Nanobody substitutions against an Achromobacter cupin domain

A binder at this site has to cover exposed valine, leucine and proline side chains while accommodating the acidic and basic groups around them. Burying nonpolar surface is favorable, but shielding a charge from water without supplying a partner is costly. The target was an (S)-ureidoglycine aminohydrolase cupin domain-containing protein from Achromobacter, and the binder was a 116-residue nanobody. All structures and outcomes here were computed, and none was confirmed by experiment.

Target sequence: MPDNNARLIRFNGGPMVDPVPGKPKQPLTGDASFLSVKAFDHQKARAGVWESTAGTFQANNAGYIEFGYIVEGACRLVDPDGTVHALEVGDAFVMPEGYSGRWEVDQAVKKIYFISVTQ

Starting nanobody: EVQLVESGGGQVETGGSLRLSCQASGSISSIFAMAWFRQRPGKEREFVATISWSSGSTTYGSSVKGRFTISRDNAKSTVYLQMNSLKPEDTAVYYCYAFRLRGSSWGQGTQVTVSS

The predicted pose of the binder on its target:
Amino acid sequence: MPDNNARLIRFNGGPMVDPVPGKPKQPLTGDASFLSVKAFDHQKARAGVWESTAGTFQANNAGYIEFGYIVEGACRLVDPDGTVHALEVGDAFVMPEGYSGRWEVDQAVKKIYFISVTQ
Amino acid sequence: EVQLVESGGGQVETGGSLRLSCQASGSISSIFAMAWFRQRPGKEREFVATISWSSGSTTYGSSVKGRFTISRDNAKSTVYLQMNSLKPEDTAVYYCYAFRLRGSSWGQGTQVTVSS
Repeated sequence: MPDNNARLIRFNGGPMVDPVPGKPKQPLTGDASFLSVKAFDHQKARAGVWESTAGTFQANNAGYIEFGYIVEGACRLVDPDGTVHALEVGDAFVMPEGYSGRWEVDQAVKKIYFISVTQ
Repeated sequence: EVQLVESGGGQVETGGSLRLSCQASGSISSIFAMAWFRQRPGKEREFVATISWSSGSTTYGSSVKGRFTISRDNAKSTVYLQMNSLKPEDTAVYYCYAFRLRGSSWGQGTQVTVSS
């Protein structure tokens, strides 16, 4: 059913949630630094932009499913069984809940994301 | 297409103060946040401070919290970094950064040198 109170939220030109610097919770190599903003933050879902500088770190997707799309830079996601997924601008992916692979960032990477909260 | 011009760097004694400026031009309505990063000699570039373009909310790196203040003047499209209680380890090239969806921009950097 339509909801006449719902409004489109654009990333460009829309209200962005305050920027948050960050660090990996489980770094492996290097000294990666994150910067992220939220375009949408809701009980069941979040969406925004995230970037990382060079480094290697564990993914930790407990409690959510994540869709991502690379808008700048490149990285690899390496599954627990060692399968390597090279990702570059234009690649879309899903990290299922509990995904425990690792990020490998040689220089920098930026993605848009949508997170569905499962908990 | 955002251009950034830093100014205000220079040489100062330990305990002194400096104020850096970063003026943005071009597609400034596309900026999510402005940030300062620095590159100390022999080190990788590290986060210093950020401010939301729309809300003015700020966040600081742990090594500068309490000593540095980021602020903005949206009418002048300018972001400032007030640096107080400077230490020799603050010696670095300071870079302004515009965080955008695509085509994030860096300034050319401004040198800050803190002598003992």

Numbering runs sequentially along each chain, with no antibody scheme. In the starting model, the nanobody's CDR3 lay against the target's strands, CDR2 met the loop carrying target D18 and P19, and CDR1 reached toward target M16. Each mutant was built on the best design so far and compared with it. Residues belong to the nanobody unless identified as the target's.

The first mutant was F32E+Y97R+S104A. F32 in CDR1 had rested on target M16, V37 and V49. In CDR3, Y97 had touched target L35 and hydrogen-bonded to target E51, and S104 had bonded to target K110. The substitutions were predicted to weaken binding greatly. No reliable pose emerged, but replacing two rings with charges on partly nonpolar surface was a plausible cause.

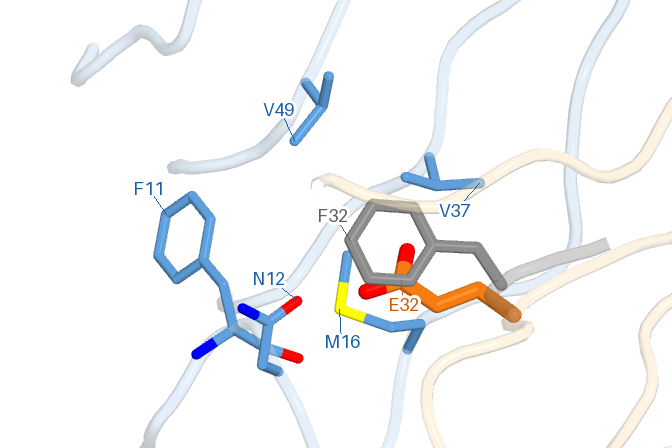
F32E laid onto the earlier design's pose near target M16, V37 and V49, with the old side chain gray, the new one orange and target residues blue. Throughout, dashed lines are the polar contacts of just the one model drawn; the text goes by what most predictions agree on, which may be fewer bonds.

A33S+S54R+T59S altered A33 in CDR1, which lay against target P19, and two CDR2 residues: S54, which grazed target M16, and T59, which met target P21. With these changes, the predicted interaction was strengthened, and all three were carried forward. Both new serines kept their proline contacts, while R54 found no steady partner. S52 gained a hydrogen bond to target D18 and framework F37 reached target L35, although T50 lost its packing on target P19 and E46 approached the like-charged target D31. A small overall resettling may explain the gain.

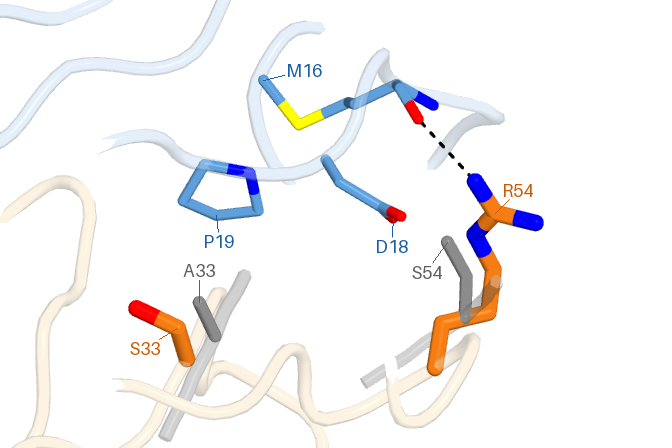
S54R and A33S with target M16, D18 and P19.

F32I+S52A replaced the ring on target M16, V37 and V49 and the CDR2 hydroxyl bonded to target D18. This mutant was predicted to be a far weaker binder, and it could not be placed with confidence. Isoleucine is hydrophobic but lacks a ring's reach, and alanine cannot bond to a carboxylate through its side chain, so either could have contributed.

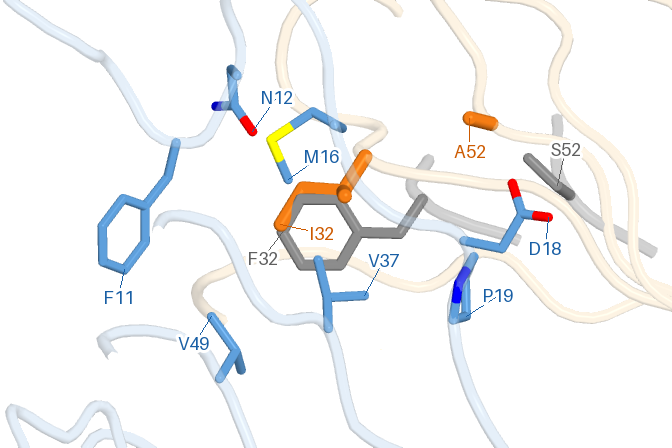
F32I and S52A with target M16, D18, V37 and V49.

S52G+S104A changed two serines, S52 bonded to target D18 and S104 now bonded to target E72. As a variant of the best design so far, it was a weaker binder in the prediction. G52 only brushed target P19, A104 hardly reached target E72, and F32 lost target M16. Leaving two carboxylates with fewer partners was the likely cost.

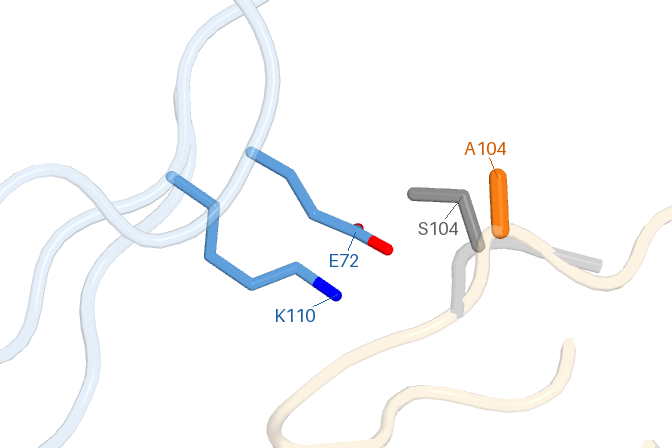
S104A with target E72 and K110.

In R54M+S59W+L101F, the old R54 had no steady contact, S59 lay on target P21, and L101 in CDR3 touched target N12 and V49. The mutant was predicted to bind worse. M54 reached target V17, W59 spread over target D18, V20 and P21, and F101 added target F11 and I112 and a backbone bond to target K110. However, F32 shifted off target M16 and S104 lost its bonds to target E72. The added bulk may have disturbed more useful contacts than it created.

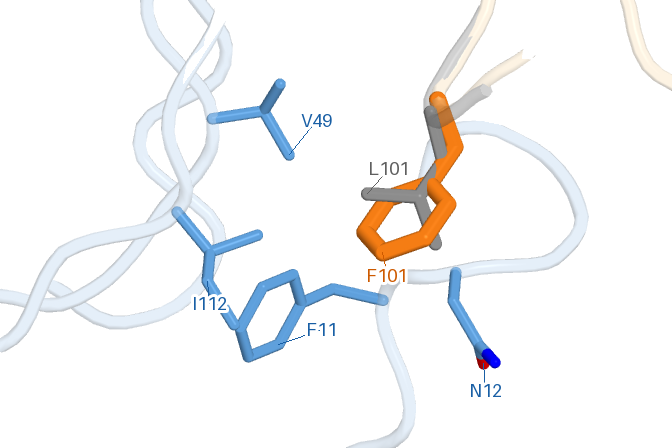
L101F with target F11, N12, V49 and I112.

S30D+S57N changed S30 in CDR1, which had no consistent partner, and S57 in CDR2, by then only just touching target D18. The predicted effect on binding was an improvement, and both substitutions were kept. N57 packed against target D18 and hydrogen-bonded to it, while D30 stayed clear. L101 gained a backbone bond to target K110, and S104 lost one bond to target E72. The longer amide probably reached the aspartate more easily, though it was not tested alone.

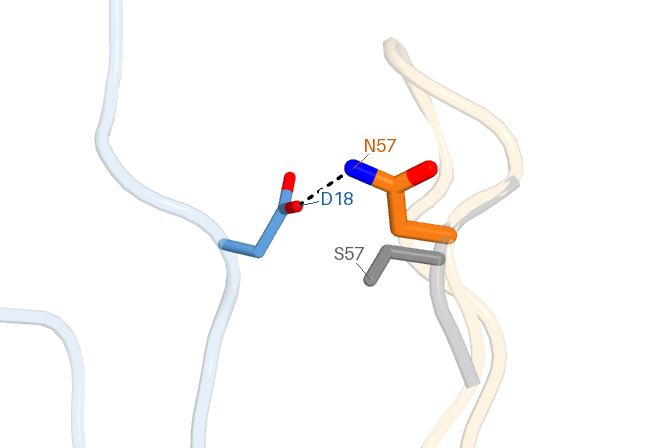
S57N with target D18.

S52I+N57S replaced two residues that both packed on and hydrogen-bonded to target D18. The pair was predicted to weaken binding sharply and gave no dependable pose. Serine at 57 had been tolerated earlier, which cast more suspicion on the branched, nonpolar isoleucine beside the target's charge.

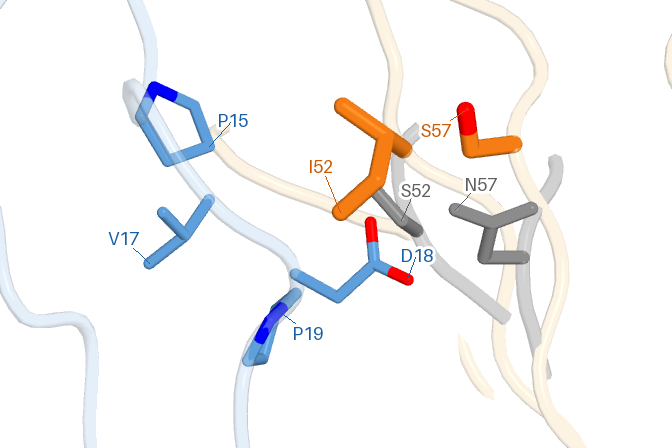
S52I and N57S with target P15, V17, D18 and P19.

F32M+R54K changed the ring now touching target F11, M16, V37 and V49, and the arginine skimming target G13, G14 and P15. Once these were made, the modelled interaction was severely undermined, with no settled arrangement to inspect. Lysine preserved the charge, so the loss of a rigid aromatic face seemed the likelier cause.

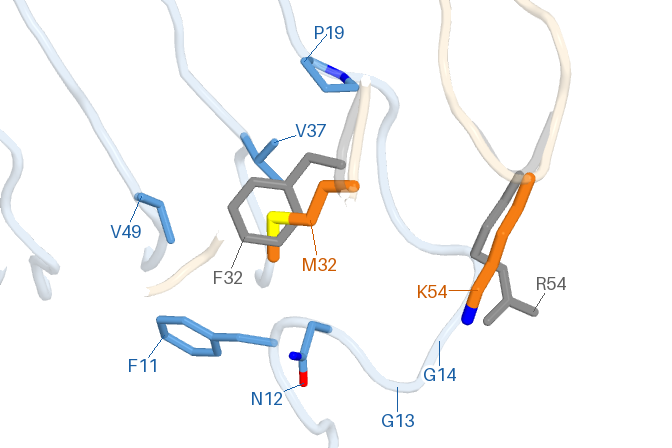
F32M and R54K with target F11, G13, G14, V37 and V49.

T50I+Y97L+G103E involved T50 in CDR2, marginally touching target P19; Y97, on target L35 and bonded to target E51; and G103 in CDR3, whose backbone bonded to target E72. The mutant was a much weaker predicted binder. I50 packed on target P19, but L97 scarcely reached either of the tyrosine's partners, and E103 lay against target E72 without the backbone bond. New bonds from R102 and S104 did not compensate. Losing the tyrosine and bringing two acids together probably both hurt.

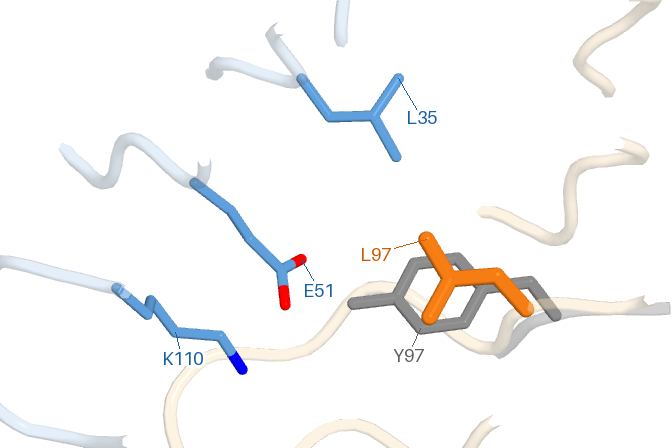
Y97L with target L35, E51 and K110.

S33Y+S59Y put rings in place of the serines on target P19 and P21. Relative to the best design so far, this was predicted to be a far poorer binder, and its position was unresolved. Aromatic rings often stack well on proline, but here there may have been too little room.

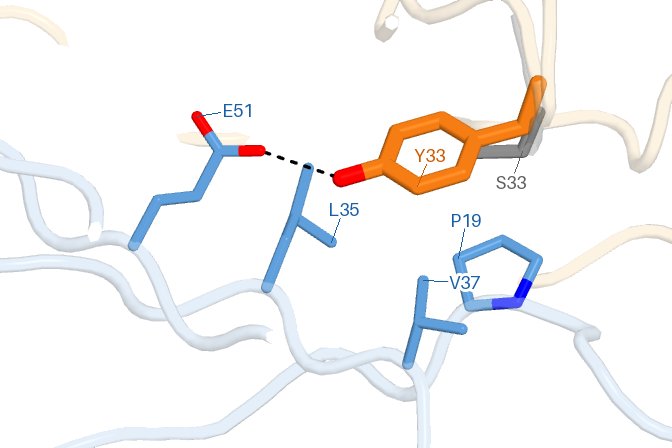
S33Y with target P19, L35, V37 and E51.

R102H+S104H changed two CDR3 residues. R102 had lightly touched target V71, E72 and K110, and S104 had bonded to target K110 and, through its backbone, to target E72. The mutant was expected to bind worse. H102 made no steady contact, and H104 bonded to target E72 but not to target K110, which also lost its backbone bond from L101. A small hydroxyl may serve this mixed pair of charges better than an imidazole.

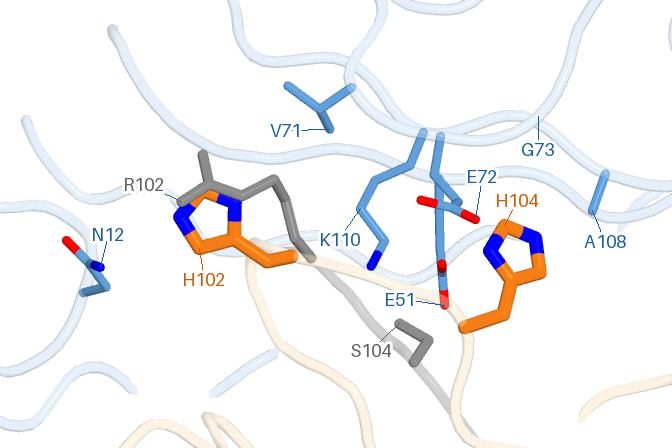
S104H and R102H with target V71, E72 and K110.

R54Y+F99M+R102F combined changes at the two lightly engaged arginines with one at F99 in CDR3, which contacted target P19, L35, S36, V37, V49, E51 and K110. The computed effect on binding was a large reduction. Y54 had no stable partner and F102 touched target V71. M99 lost target P19, S36 and K110, and Y97 came off target L35. A flexible chain probably filled this central space less well than a ring.

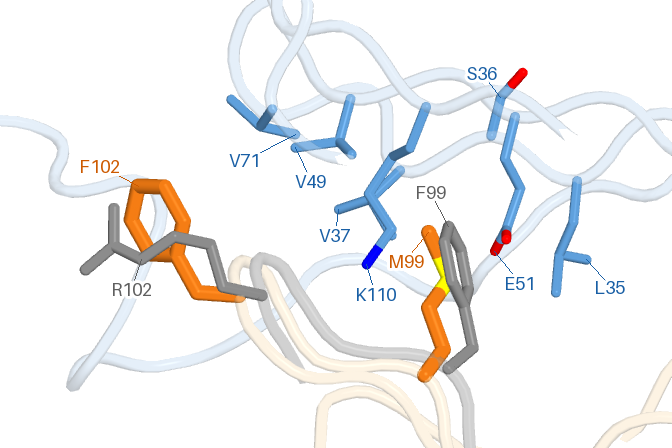
F99M and R102F with target L35, S36, V37, V49, V71 and K110.

D30P+F32M+L101H altered the uninvolved D30, the F32 ring on the target's nonpolar patch, and L101, which lay on target N12 and V49 and bonded through its backbone to target K110. These substitutions were predicted to weaken binding greatly, leaving no credible pose. F32M had now appeared in two such mutants, although proline's backbone constraint or histidine's polarity could also have mattered.

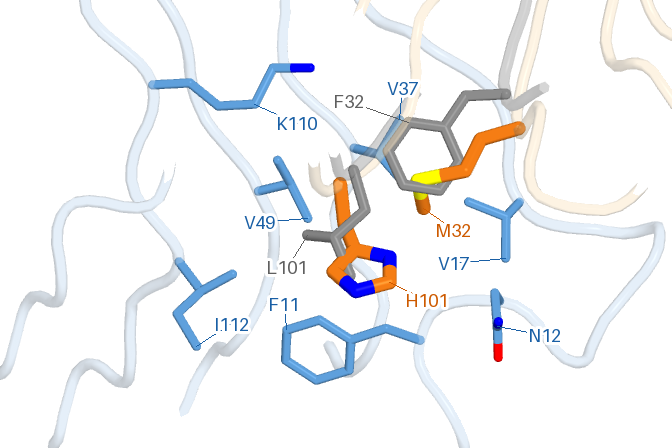
F32M and L101H with target F11, N12, V37, V49 and K110.

R54I+S55K changed the arginine beside target G13, G14 and P15 and a CDR2 serine hydrogen-bonded to target D18. With both in place, the predicted interaction was badly undermined. I54 packed on target G14 and P15, but K55 formed no salt bridge to target D18 and merely brushed target P15, M16 and V17. In CDR3, L101 and G103 lost their backbone bonds. The aspartate seemed to favor a short, well-placed donor over a long opposite charge.

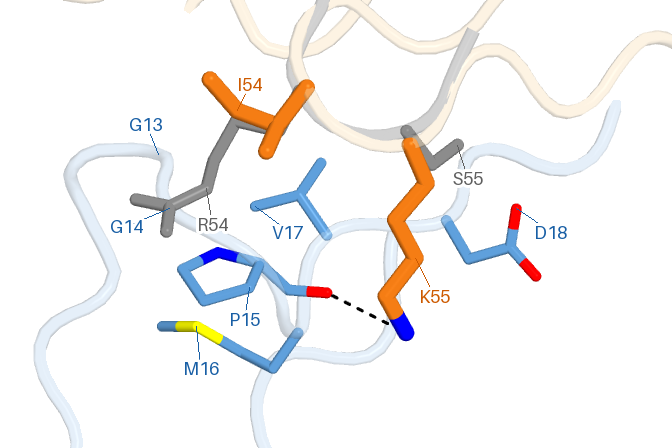
R54I and S55K with target G14, P15, M16, V17 and D18.

D30L+F32N replaced D30, still without a partner, and the ring on target F11, M16, V37 and V49. This mutant was modelled as a far weaker binder and had no trustworthy pose. A small polar amide would presumably have left the target's valines poorly covered.

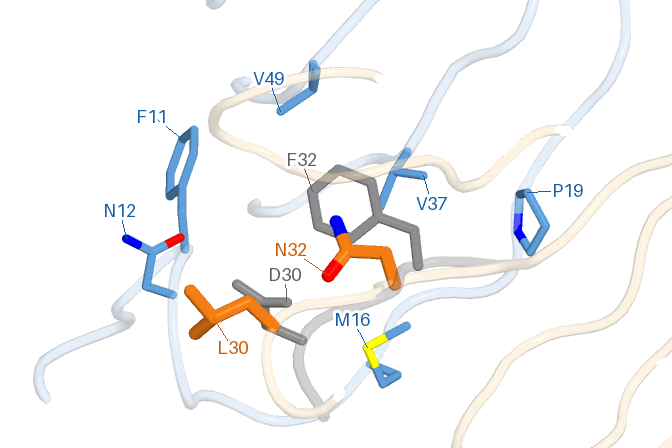
F32N and D30L with target F11, M16, V37 and V49.

S33F+S52E+F99N changed the serine on target P19, the serine bonded to target D18, and the central ring on the target's strands. Against the best design so far, it was a much weaker binder by prediction, with no convincing placement. Crowding at 33, charge repulsion at 52 and lost packing at 99 were all plausible and could not be separated.

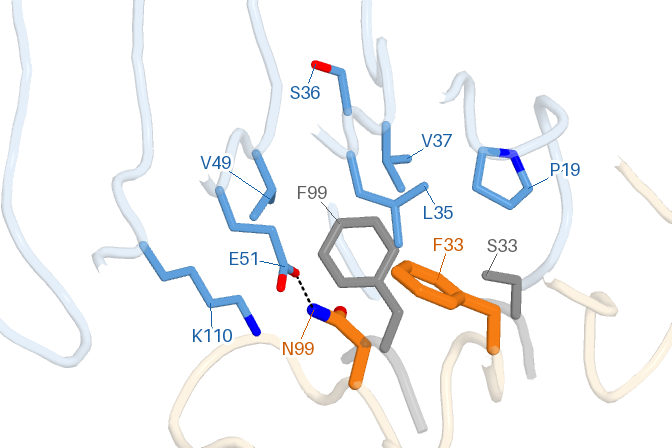
F99N and S33F with target P19, L35, V37, V49 and E51.

R54I+R100D replaced the arginine near target G13, G14 and P15 and a CDR3 arginine whose backbone bonded to target K110. The mutant was predicted to bind far worse. D100 kept that bond and I54 had no steady contact. S104 gained a bond to target E72, but L101 and G103 lost their backbone bonds, as in the other R54I mutant. Removing two positive charges near an acidic target may have mattered, but the local contacts did not explain the size of the loss.

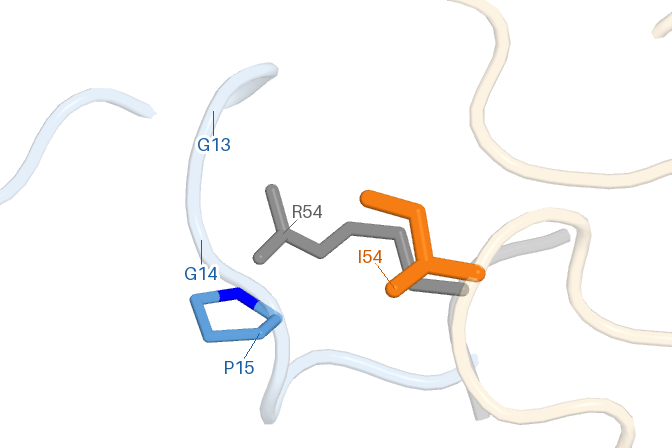
R54I with target G13, G14 and P15.

F32Y+G103N changed the ring on target F11, M16, V37 and V49 and the glycine whose backbone bonded to target E72. The predicted effect was an improvement in binding, and both were carried forward. Y32 stayed on target V37 and V49, traded target M16 for target G14 and P15, and hydrogen-bonded to the backbone of target F11. N103 kept the bond to target E72. Retaining the ring while adding a polar anchor probably helped, although a contribution from N103 could not be excluded.

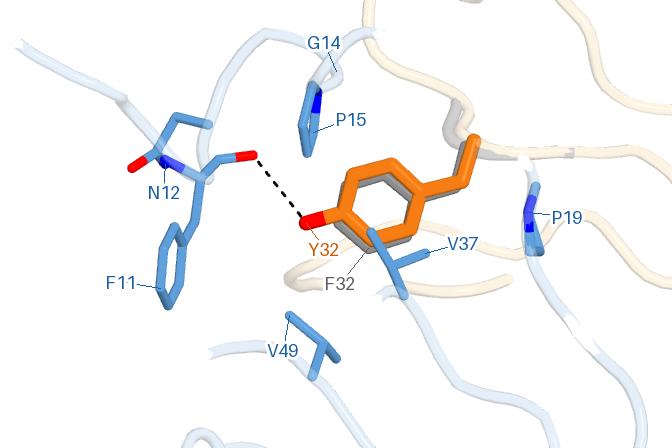
F32Y with target F11, G14, P15, V37 and V49.

Y97K+R100Y replaced the tyrosine on target L35 and E51 and the arginine with a backbone bond to target K110. The pair was predicted to weaken binding drastically, and no firm pose was found. Lysine might have paired with the glutamate, but like arginine and leucine before it, it probably could not reproduce tyrosine's combination of flat packing and hydrogen bonding.

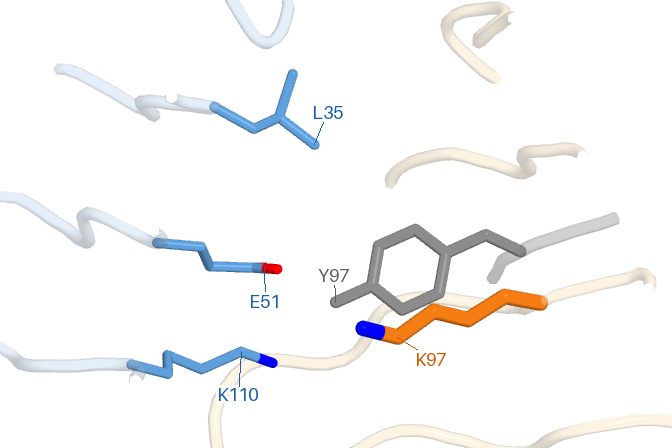
Y97K with target L35, E51 and K110.

The best design overall carried S30D+F32Y+A33S+S54R+S57N+T59S+G103N. It was predicted to bind far better than the starting nanobody, with a confidently modelled interface.

Final nanobody: EVQLVESGGGQVETGGSLRLSCQASGSISDIYSMAWFRQRPGKEREFVATISWRSGNTSYGSSVKGRFTISRDNAKSTVYLQMNSLKPEDTAVYYCYAFRLRNSSWGQGTQVTVSS

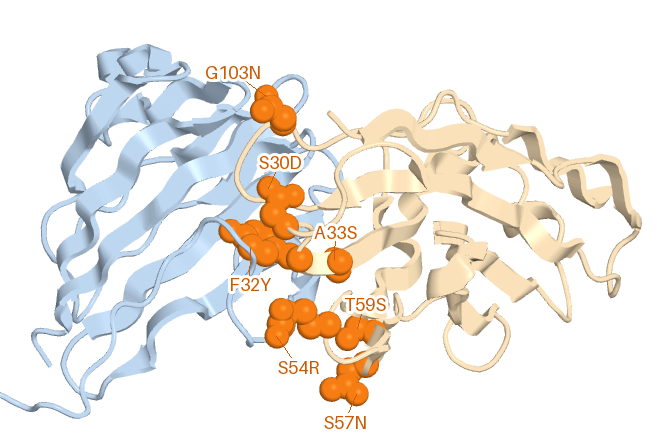
The final complex, with the target pale blue, the nanobody pale orange and side chains that differ from the start as orange spheres.

Since substitutions always came in groups, the preferences at individual positions remain inferences. The predictions favored aromatic rings over target L35, V37 and V49: F99 at the center, Y97 also bonding to target E51, and Y32 also bonding to the backbone of target F11. Around target D18 they favored short, neutral donors, namely S52, S55 and N57, and against target P19 and P21 they favored small residues at 33 and 59. CDR3 held target K110 and E72 largely through its backbone, supported by L101 on target V49 and the hydroxyl of S104.

The predictions argued against replacing any of the three rings with a nonaromatic side chain, adding bulk at the target's prolines, stripping donors from target D18, or placing an acid beside target D18 or E72. They also favored keeping the arginines at 54, 100 and 102, whose modest contacts did not make them safe to replace.